# A minibinder against a bacterial alpha/beta hydrolase

A tryptophan, its broad indole ring carried on a helix, was the most distinctive residue of the site. Nearby lay a second helix, a strand and loops bearing aromatic and charged side chains. The target was an alpha/beta hydrolase from Bacteria candidate phyla, possibly one domain of the protein, and the binder was 73 residues long.

Target sequence: MKRAIIIHAWEETPNGQWLPWLKNTLENLGWKVDVPEMPHTKKPKLKEWMDTLISLSPGKDTVLIGHSLSNSLIMKYLERPEVRIKSAILVAAWDWLMEDVKEFHQTFFENGFEYEKIKKKQIPITIVNSTTDPWIDFERSKKLASKLNAKFVSVKNAGHFMARDGYTEFPLLVKLLE

Starting binder: MRPKKPDDADLELVSIIEIDDEIYLVFEDKKNGDKKLVPFEKLDAFLDEEDGNGEIEVDEKEALKKFKKQLAS

Structure prediction before any mutation:
Amino acid sequence: MKRAIIIHAWEETPNGQWLPWLKNTLENLGWKVDVPEMPHTKKPKLKEWMDTLISLSPGKDTVLIGHSLSNSLIMKYLERPEVRIKSAILVAAWDWLMEDVKEFHQTFFENGFEYEKIKKKQIPITIVNSTTDPWIDFERSKKLASKLNAKFVSVKNAGHFMARDGYTEFPLLVKLLE
Amino acid sequence: MRPKKPDDADLELVSIIEIDDEIYLVFEDKKNGDKKLVPFEKLDAFLDEEDGNGEIEVDEKEALKKFKKQLAS
Repeated sequence: MKRAIIIHAWEETPNGQWLPWLKNTLENLGWKVDVPEMPHTKKPKLKEWMDTLISLSPGKDTVLIGHSLSNSLIMKYLERPEVRIKSAILVAAWDWLMEDVKEFHQTFFENGFEYEKIKKKQIPITIVNSTTDPWIDFERSKKLASKLNAKFVSVKNAGHFMARDGYTEFPLLVKLLE
Repeated sequence: MRPKKPDDADLELVSIIEIDDEIYLVFEDKKNGDKKLVPFEKLDAFLDEEDGNGEIEVDEKEALKKFKKQLAS
């Protein structure tokens, strides 16, 4: 059985943006879907979010799908020695600590990422970033995709993939999950 | 004189379903409740507009807009 775990962003919930649409869509296609509510989303801590993800027991048929901050969680998860998943899709991904949100994002970025450990897993990774994201430097995230040997999908005029950017439905993700 | 068909603003993608191993989009016309089933592969062609060196470049909102106009005609 195909399985997806869809993980919301900082200050979000499982019911925000395109997450409920994708959950319902994949379930209609026969997938098992989890959209966990991450703890303390206004003051997130990597350890707490990691414990929640681990408790869902991702397996070899699981696709991990992140939005924004949760992509750091997924990359940190992929560093772990016994990780086996089918693939990952990282929507609005970046790999640096932004100064203006340092207080809230620090535990997700402070030790950097072990790109070679992630690449050695040979798990397909797709990064989906917007050309008009107001916070994420497009070229730096394109370099992140190269460091992970990830497929890079550029989406024009998508902002930060939020409902206010027109993203309450996301058919491109269904295409990428085929 | 303008056609009386609904414009693309009235078509909503309400579901994606599978029938006999084929994936279909389900659109609903909000004005009259009519539903259209369209193979997903037809939208797929609109999403593959730009491809550079194995990378996908997509204007998804514009692609969906054009696709809906085609369905409304």

All structures and binding effects described here were inferred by computation, not observed in an experiment. Each round changed the binder in the best design so far, initially the starting sequence.

## Round 1: Positions 50 and 60

When glutamate 50 to leucine and glutamate 60 to glutamine were introduced, predicted binding was greatly weakened. The variant could not be placed reliably on the target and was dropped.

Glu50, in a loop, had made no lasting contact. Glu60, in the binder's second helix, had rested against the target's Phe170 and Leu172 and hydrogen-bonded to Tyr167 and the Leu172 backbone. Glutamine keeps the shape but loses the charge and replaces an acceptor oxygen with a donor group, which may have spoiled that arrangement.

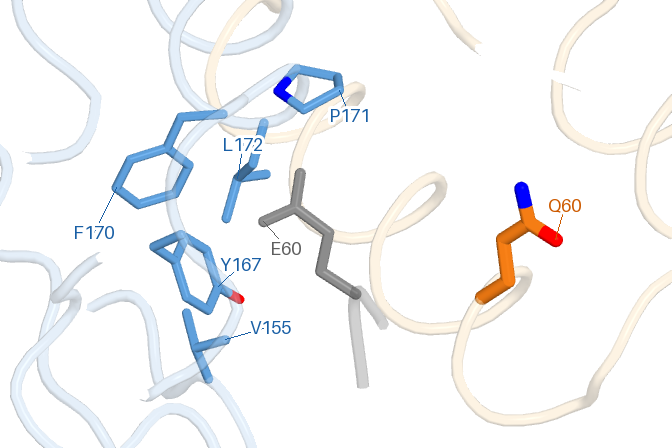
Glutamate 60 to glutamine, overlaid on the earlier pose near target Tyr167, Phe170 and Leu172, with the old side chain gray, the new one orange and target residues blue. Each close-up shows one of several predicted models, with close polar atoms joined by dashes; the description keeps to bonds found in a majority of the models.

## Round 2: Positions 57 and 60

The variant with glutamate 57 to leucine and glutamate 60 to leucine was predicted to bind far more weakly than the starting design, and no dependable complex emerged.

Glu57, in the fourth strand, had only grazed the target's Ser154 and Lys156. The likelier cause was at position 60, where leucine could offer nonpolar contact but no side-chain hydrogen bonds.

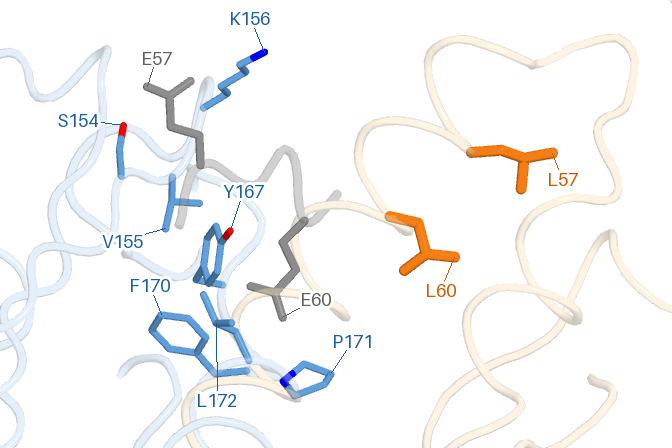
Glutamates 57 and 60 to leucine, overlaid on the earlier pose near target Ser154, Lys156, Tyr167 and Leu172.

## Round 3: Positions 44 and 56

Relative to the starting design, aspartate 44 to arginine with isoleucine 56 to serine was expected to bind about equally well. The pair was not kept.

Asp44, in the first helix, had formed a salt bridge with the target's Lys175 while lying close to the like-charged Glu178. Arginine paired with Glu178 instead. In the fourth strand, Ser56 lost isoleucine's contacts with target Lys151 and Val153, but kept the backbone hydrogen bonding to Ser154 and extended it to Phe152. Gains and losses may have cancelled.

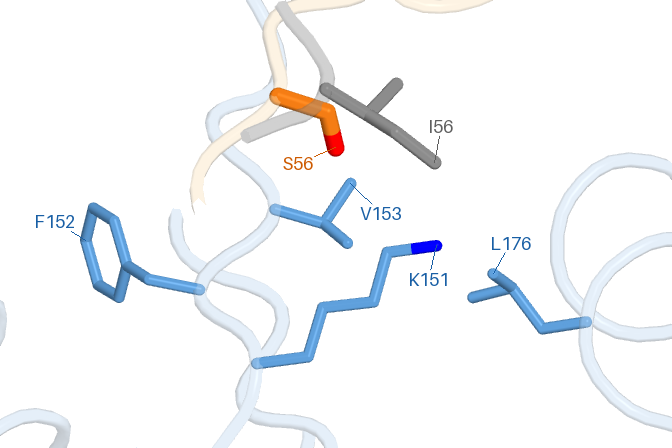
Isoleucine 56 to serine, beside target Lys151, Phe152 and Val153.

## Round 4: Positions 44 and 60

Against the target, aspartate 44 to leucine with glutamate 60 to valine made for a much worse predicted binder, with no trustworthy placement.

Leucine could not form the salt bridge to target Lys175, nor could the short, branched valine hydrogen-bond to Tyr167. Every replacement of Glu60 had now fared badly, suggesting a need for its carboxylate, although none had been tested alone.

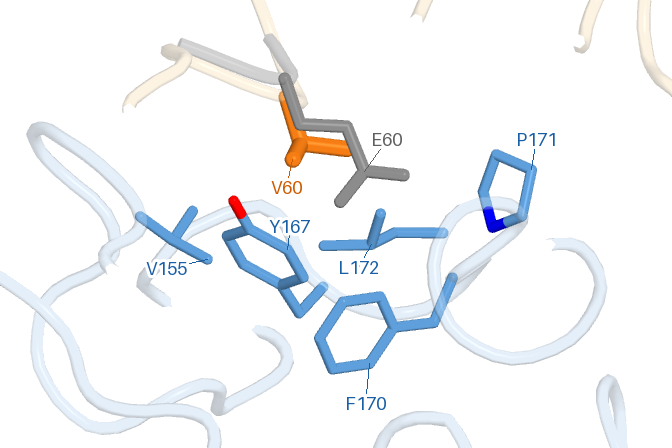
Glutamate 60 to valine, beside target Tyr167, Phe170 and Leu172.

## Round 5: Positions 40 and 44

The variant carrying phenylalanine 40 to lysine and aspartate 44 to glutamate was computed to bind less strongly than the starting design. Its position on the target was uncertain, and it was set aside.

Phe40, in the first helix, had lain across the target's Val174, Lys175 and Glu178. Lysine removed that flat nonpolar surface and brought a positive charge near Lys175. This seemed more disruptive than lengthening the acid at position 44.

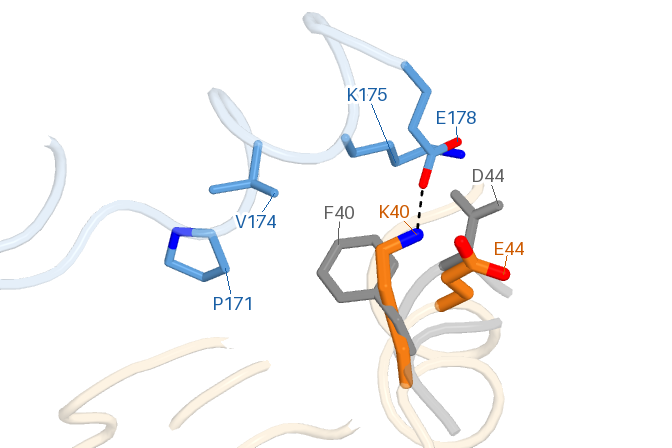
Phenylalanine 40 to lysine and aspartate 44 to glutamate, near target Val174, Lys175 and Glu178.

## Round 6: Positions 15 and 40

With serine 15 to threonine and phenylalanine 40 to tyrosine, predicted binding improved greatly. This became the best design so far.

Ser15, in the first strand, had scarcely reached the target's Asn28, whereas Thr15 hydrogen-bonded to both Thr25 and Asn28. Threonine's branched side chain favors strands and may have held the hydroxyl in place. Nearby, the binder's Leu13 settled against target Trp21 and made backbone hydrogen bonds to it and Glu169.

Tyr40 lost contact with target Val174 but stayed against Lys175 and Glu178, hydrogen-bonding to the backbone of the former and to the latter. Either change could have driven the gain.

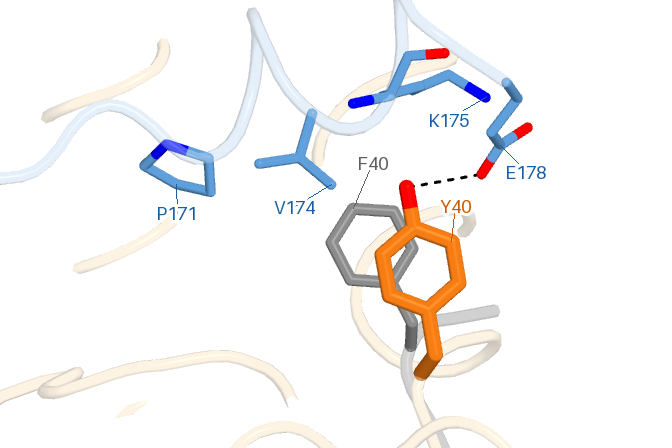
Phenylalanine 40 to tyrosine, beside target Val174, Lys175 and Glu178.

## Round 7: Positions 13 and 15

When leucine 13 to phenylalanine and threonine 15 to aspartate entered the new best design, predicted binding fell sharply, leaving no credible bound arrangement.

Leu13 had nestled against the target's Trp21 and Pro171, where a rigid ring may have fitted poorly. Aspartate suits strands less well than threonine and has no hydroxyl to offer target Thr25 or Asn28.

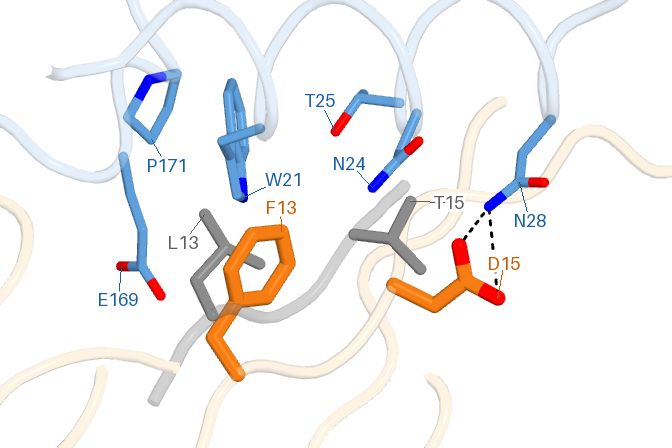
Leucine 13 to phenylalanine and threonine 15 to aspartate, near target Trp21, Thr25, Asn28 and Pro171.

## Round 8: Positions 16 and 55

The variant with isoleucine 16 to glutamine and glutamate 55 to arginine was modelled as binding far more weakly than the best design so far, and it could not be docked convincingly.

Ile16, in the first strand, had covered a largely nonpolar patch formed by the target's Thr25, Leu29 and Val174, an unpromising place for an amide. Glu55, in a loop, had formed a salt bridge with target Lys142, which arginine would be expected to repel.

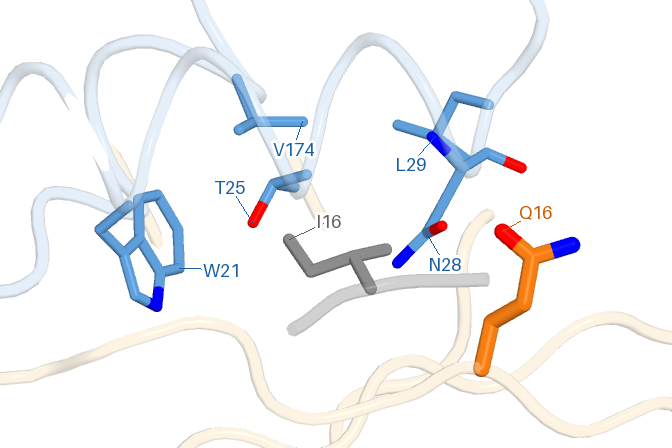
Isoleucine 16 to glutamine, overlaid on the earlier pose near target Trp21, Thr25, Leu29 and Val174.

## Round 9: Positions 16 and 61

Relative to the best design so far, isoleucine 16 to alanine with lysine 61 to glutamate was expected to bind much worse. The binding geometry was left unresolved.

Alanine was probably too small to cover the nonpolar patch. Lys61, in the second helix, had leaned on the target's Tyr167 and hydrogen-bonded to the backbone of Asn157 and Asp165. Glutamate cannot donate such bonds to carbonyl oxygens.

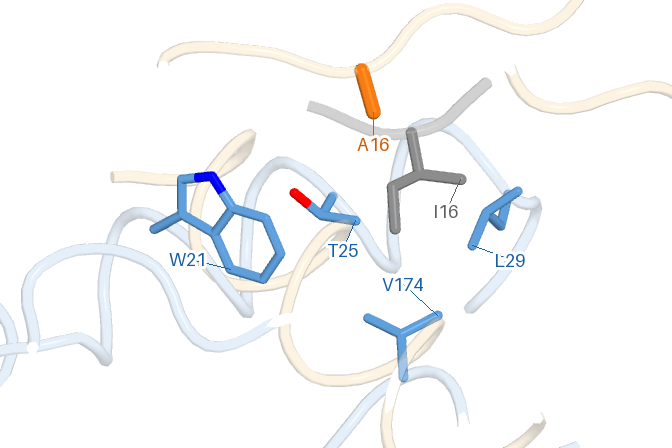
Isoleucine 16 to alanine, overlaid on the earlier pose near target Thr25, Leu29 and Val174.

## Round 10: Positions 18 and 64

Glutamate 18 to aspartate with leucine 64 to asparagine made for a much poorer predicted binder, without a reliable modelled complex.

Glu18, in the first strand, had only brushed the target's Asn28 and Leu29, while Leu64, in the second helix, had rested on Glu169. These modest contacts did not explain so large a loss. Both replacements may have unsettled the binder's own fold.

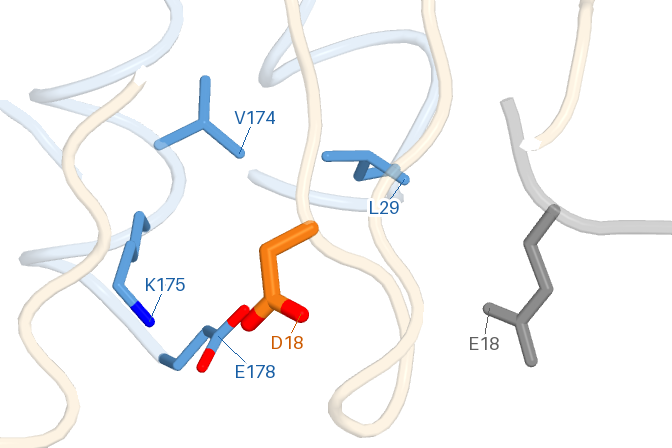
Glutamate 18 to aspartate, overlaid on the earlier pose near target Leu29, Val174 and Lys175.

## Round 11: Positions 16 and 18

The variant carrying isoleucine 16 to glutamine and glutamate 18 to histidine was computed to bind far less strongly than the best design so far. No convincing placement was found.

Glutamine 16 had now accompanied a large loss with different partners. That pointed to a polar group being unwelcome against target Leu29 and Val174, though the histidine could have contributed.

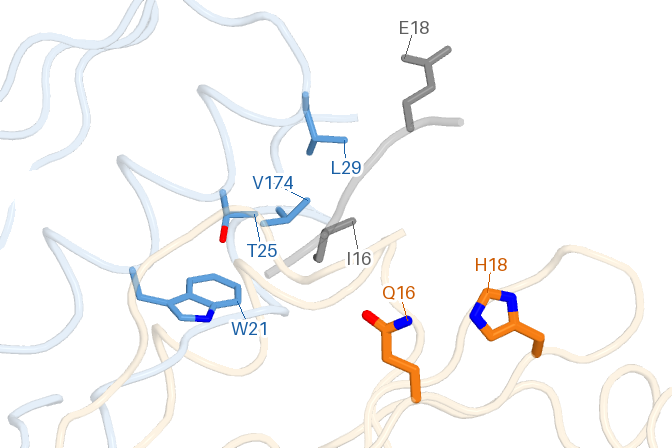
Isoleucine 16 to glutamine and glutamate 18 to histidine, overlaid on the earlier pose near target Trp21, Thr25, Leu29 and Val174.

## Round 12: Positions 57 and 59

With glutamate 57 to histidine and aspartate 59 to glycine, predicted binding deteriorated severely, and the binder's location became uncertain.

Glu57 and the loop residue Asp59 had both lain against the target's Lys156. Neither formed a salt bridge, but their negative charge may have complemented the lysine. Glycine could also have loosened the link between the binder's strand and Glu60.

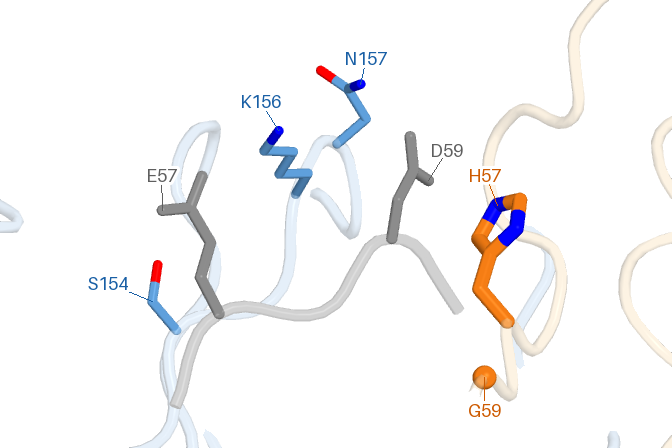
Glutamate 57 to histidine and aspartate 59 to glycine, overlaid on the earlier pose near target Ser154, Lys156 and Asn157.

## Round 13: Positions 57 and 59

When glutamate 57 to proline and aspartate 59 to proline were introduced, predicted binding was greatly weakened, with no well-defined complex.

The same charges were gone. Proline also restricts the backbone, and these flanked the binder's Val58, whose backbone had paired with target Ser154 and Lys156 in the starting design. That pairing may have been distorted.

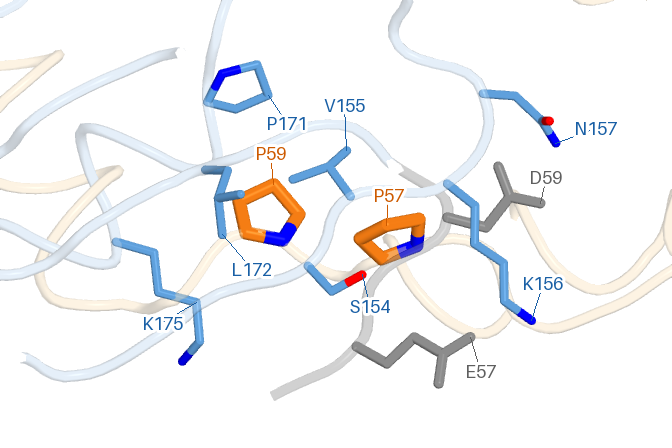
Glutamate 57 and aspartate 59 to proline, overlaid on the earlier pose near target Ser154, Val155 and Lys156.

## Round 14: Positions 13 and 48

The variant with leucine 13 to valine and aspartate 48 to serine was predicted to bind far more weakly than the best design so far, and was discarded.

Val13 kept the backbone hydrogen bonds and touched the target's Glu169, but no longer rested against Trp21 or Pro171. In a loop, Ser48 all but lost aspartate's contact with target Lys175. The binder's Tyr40 also parted from target Glu178. With round 7, this suggested that leucine's particular shape suited position 13.

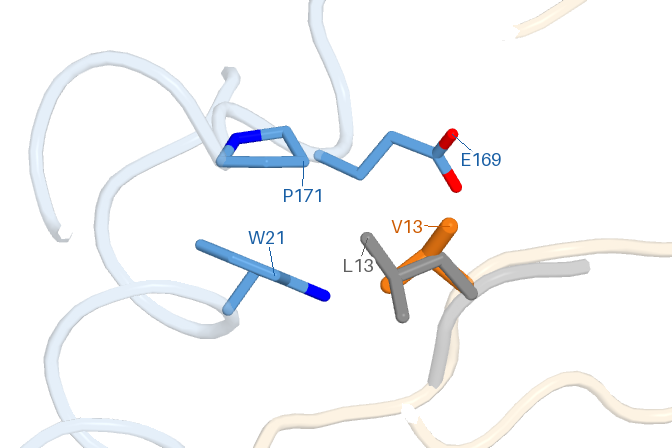
Leucine 13 to valine, beside target Trp21, Glu169 and Pro171.

## Round 15: Positions 56 and 57

Relative to the best design so far, isoleucine 56 to glutamine with glutamate 57 to asparagine was expected to bind worse, and was not kept.

Gln56 retained contact with the target's Val153 and backbone bonding to Ser154, and it hydrogen-bonded to Lys151. Asn57 still touched target Lys156. The contacts thus offered little explanation. Since polar serine had been tolerated at position 56, losing the charge at 57 was a plausible cause.

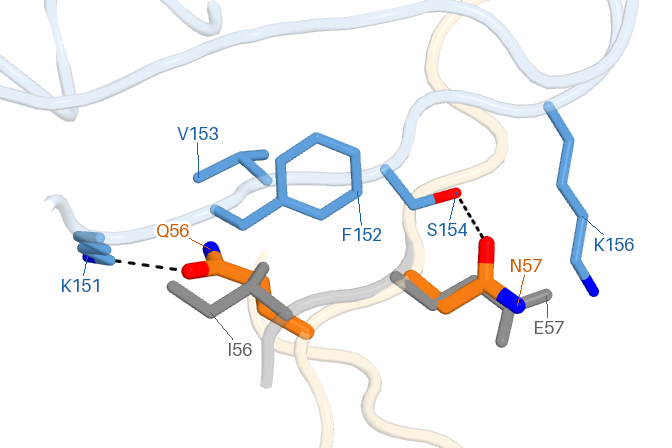
Isoleucine 56 to glutamine and glutamate 57 to asparagine, along target Lys151, Val153, Ser154 and Lys156.

## Round 16: Positions 16 and 56

Isoleucine 16 to leucine with isoleucine 56 to tyrosine made for an essentially unchanged predicted binder. The round 6 design remained in place.

Leu16 covered the same target patch and also reached Trp21, consistent with a need for nonpolar bulk that glutamine and alanine lacked. Tyr56 kept target Val153 and the backbone bonding to Ser154, exchanging Lys151 for Leu176.

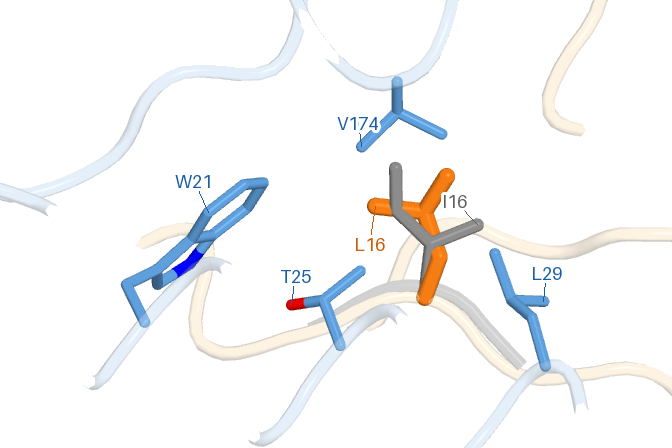
Isoleucine 16 to leucine, beside target Trp21, Thr25, Leu29 and Val174.

## Round 17: Positions 40 and 55

The variant carrying tyrosine 40 to phenylalanine and glutamate 55 to proline was computed to bind more strongly than the best design so far, and replaced it.

Phe40 gave up tyrosine's hydrogen bonds but regained the target's Val174. Pro55 lost the salt bridge, only skimming target Lys142 and Phe152, yet may have stiffened the loop entering the fourth strand. The binder's Ile16 and Leu64 gained contact with target Pro171, while Ile16 left Leu29 and Leu13 lost its backbone hydrogen bonds. The contributions of the changes could not be separated.

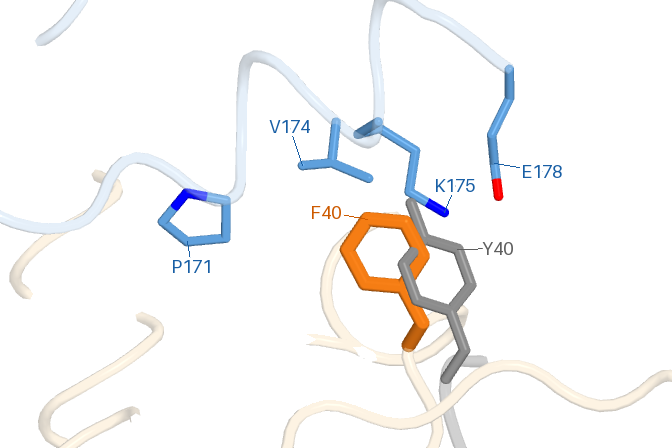
Tyrosine 40 to phenylalanine, beside target Val174, Lys175 and Glu178.

## The final design

The round 17 design was the best overall, with a confidently modelled interface and far stronger predicted binding than the start. Because position 40 had reverted, it differed only by serine 15 to threonine and glutamate 55 to proline.

Final binder: MRPKKPDDADLELVTIIEIDDEIYLVFEDKKNGDKKLVPFEKLDAFLDEEDGNGPIEVDEKEALKKFKKQLAS

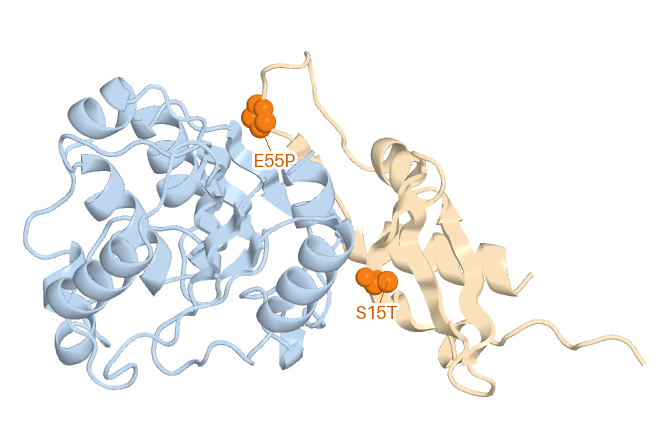
The whole final complex, with the target pale blue, the binder pale orange and the side chains that differ from the start as orange spheres.

## What the target wanted

Changes came in pairs, so preferences at single positions remained inferences. Against the target's helices, the predictions favored binder Leu13 beside Trp21 and Pro171, Thr15 hydrogen-bonding to Thr25 and Asn28, and isoleucine or leucine at 16. Position 40 suited an aromatic ring against Lys175 and Glu178, with no need for a hydroxyl.

Along the target's strand, they favored backbone pairing through binder positions 56 and 58, with acidic residues at 57 and 59 near Lys156. Beside target Tyr167, they favored Glu60 as a hydrogen-bond acceptor and Lys61 as a donor. There was more latitude at 44, which tolerated arginine, at 56, which tolerated serine or tyrosine, and at 55, where proline served without a salt bridge.

The predictions argued against replacing Glu60 or Leu13, putting a small or polar residue at 16, placing aspartate at 15 or lysine at 40, reversing the charge at 61, and removing the acids around Val58.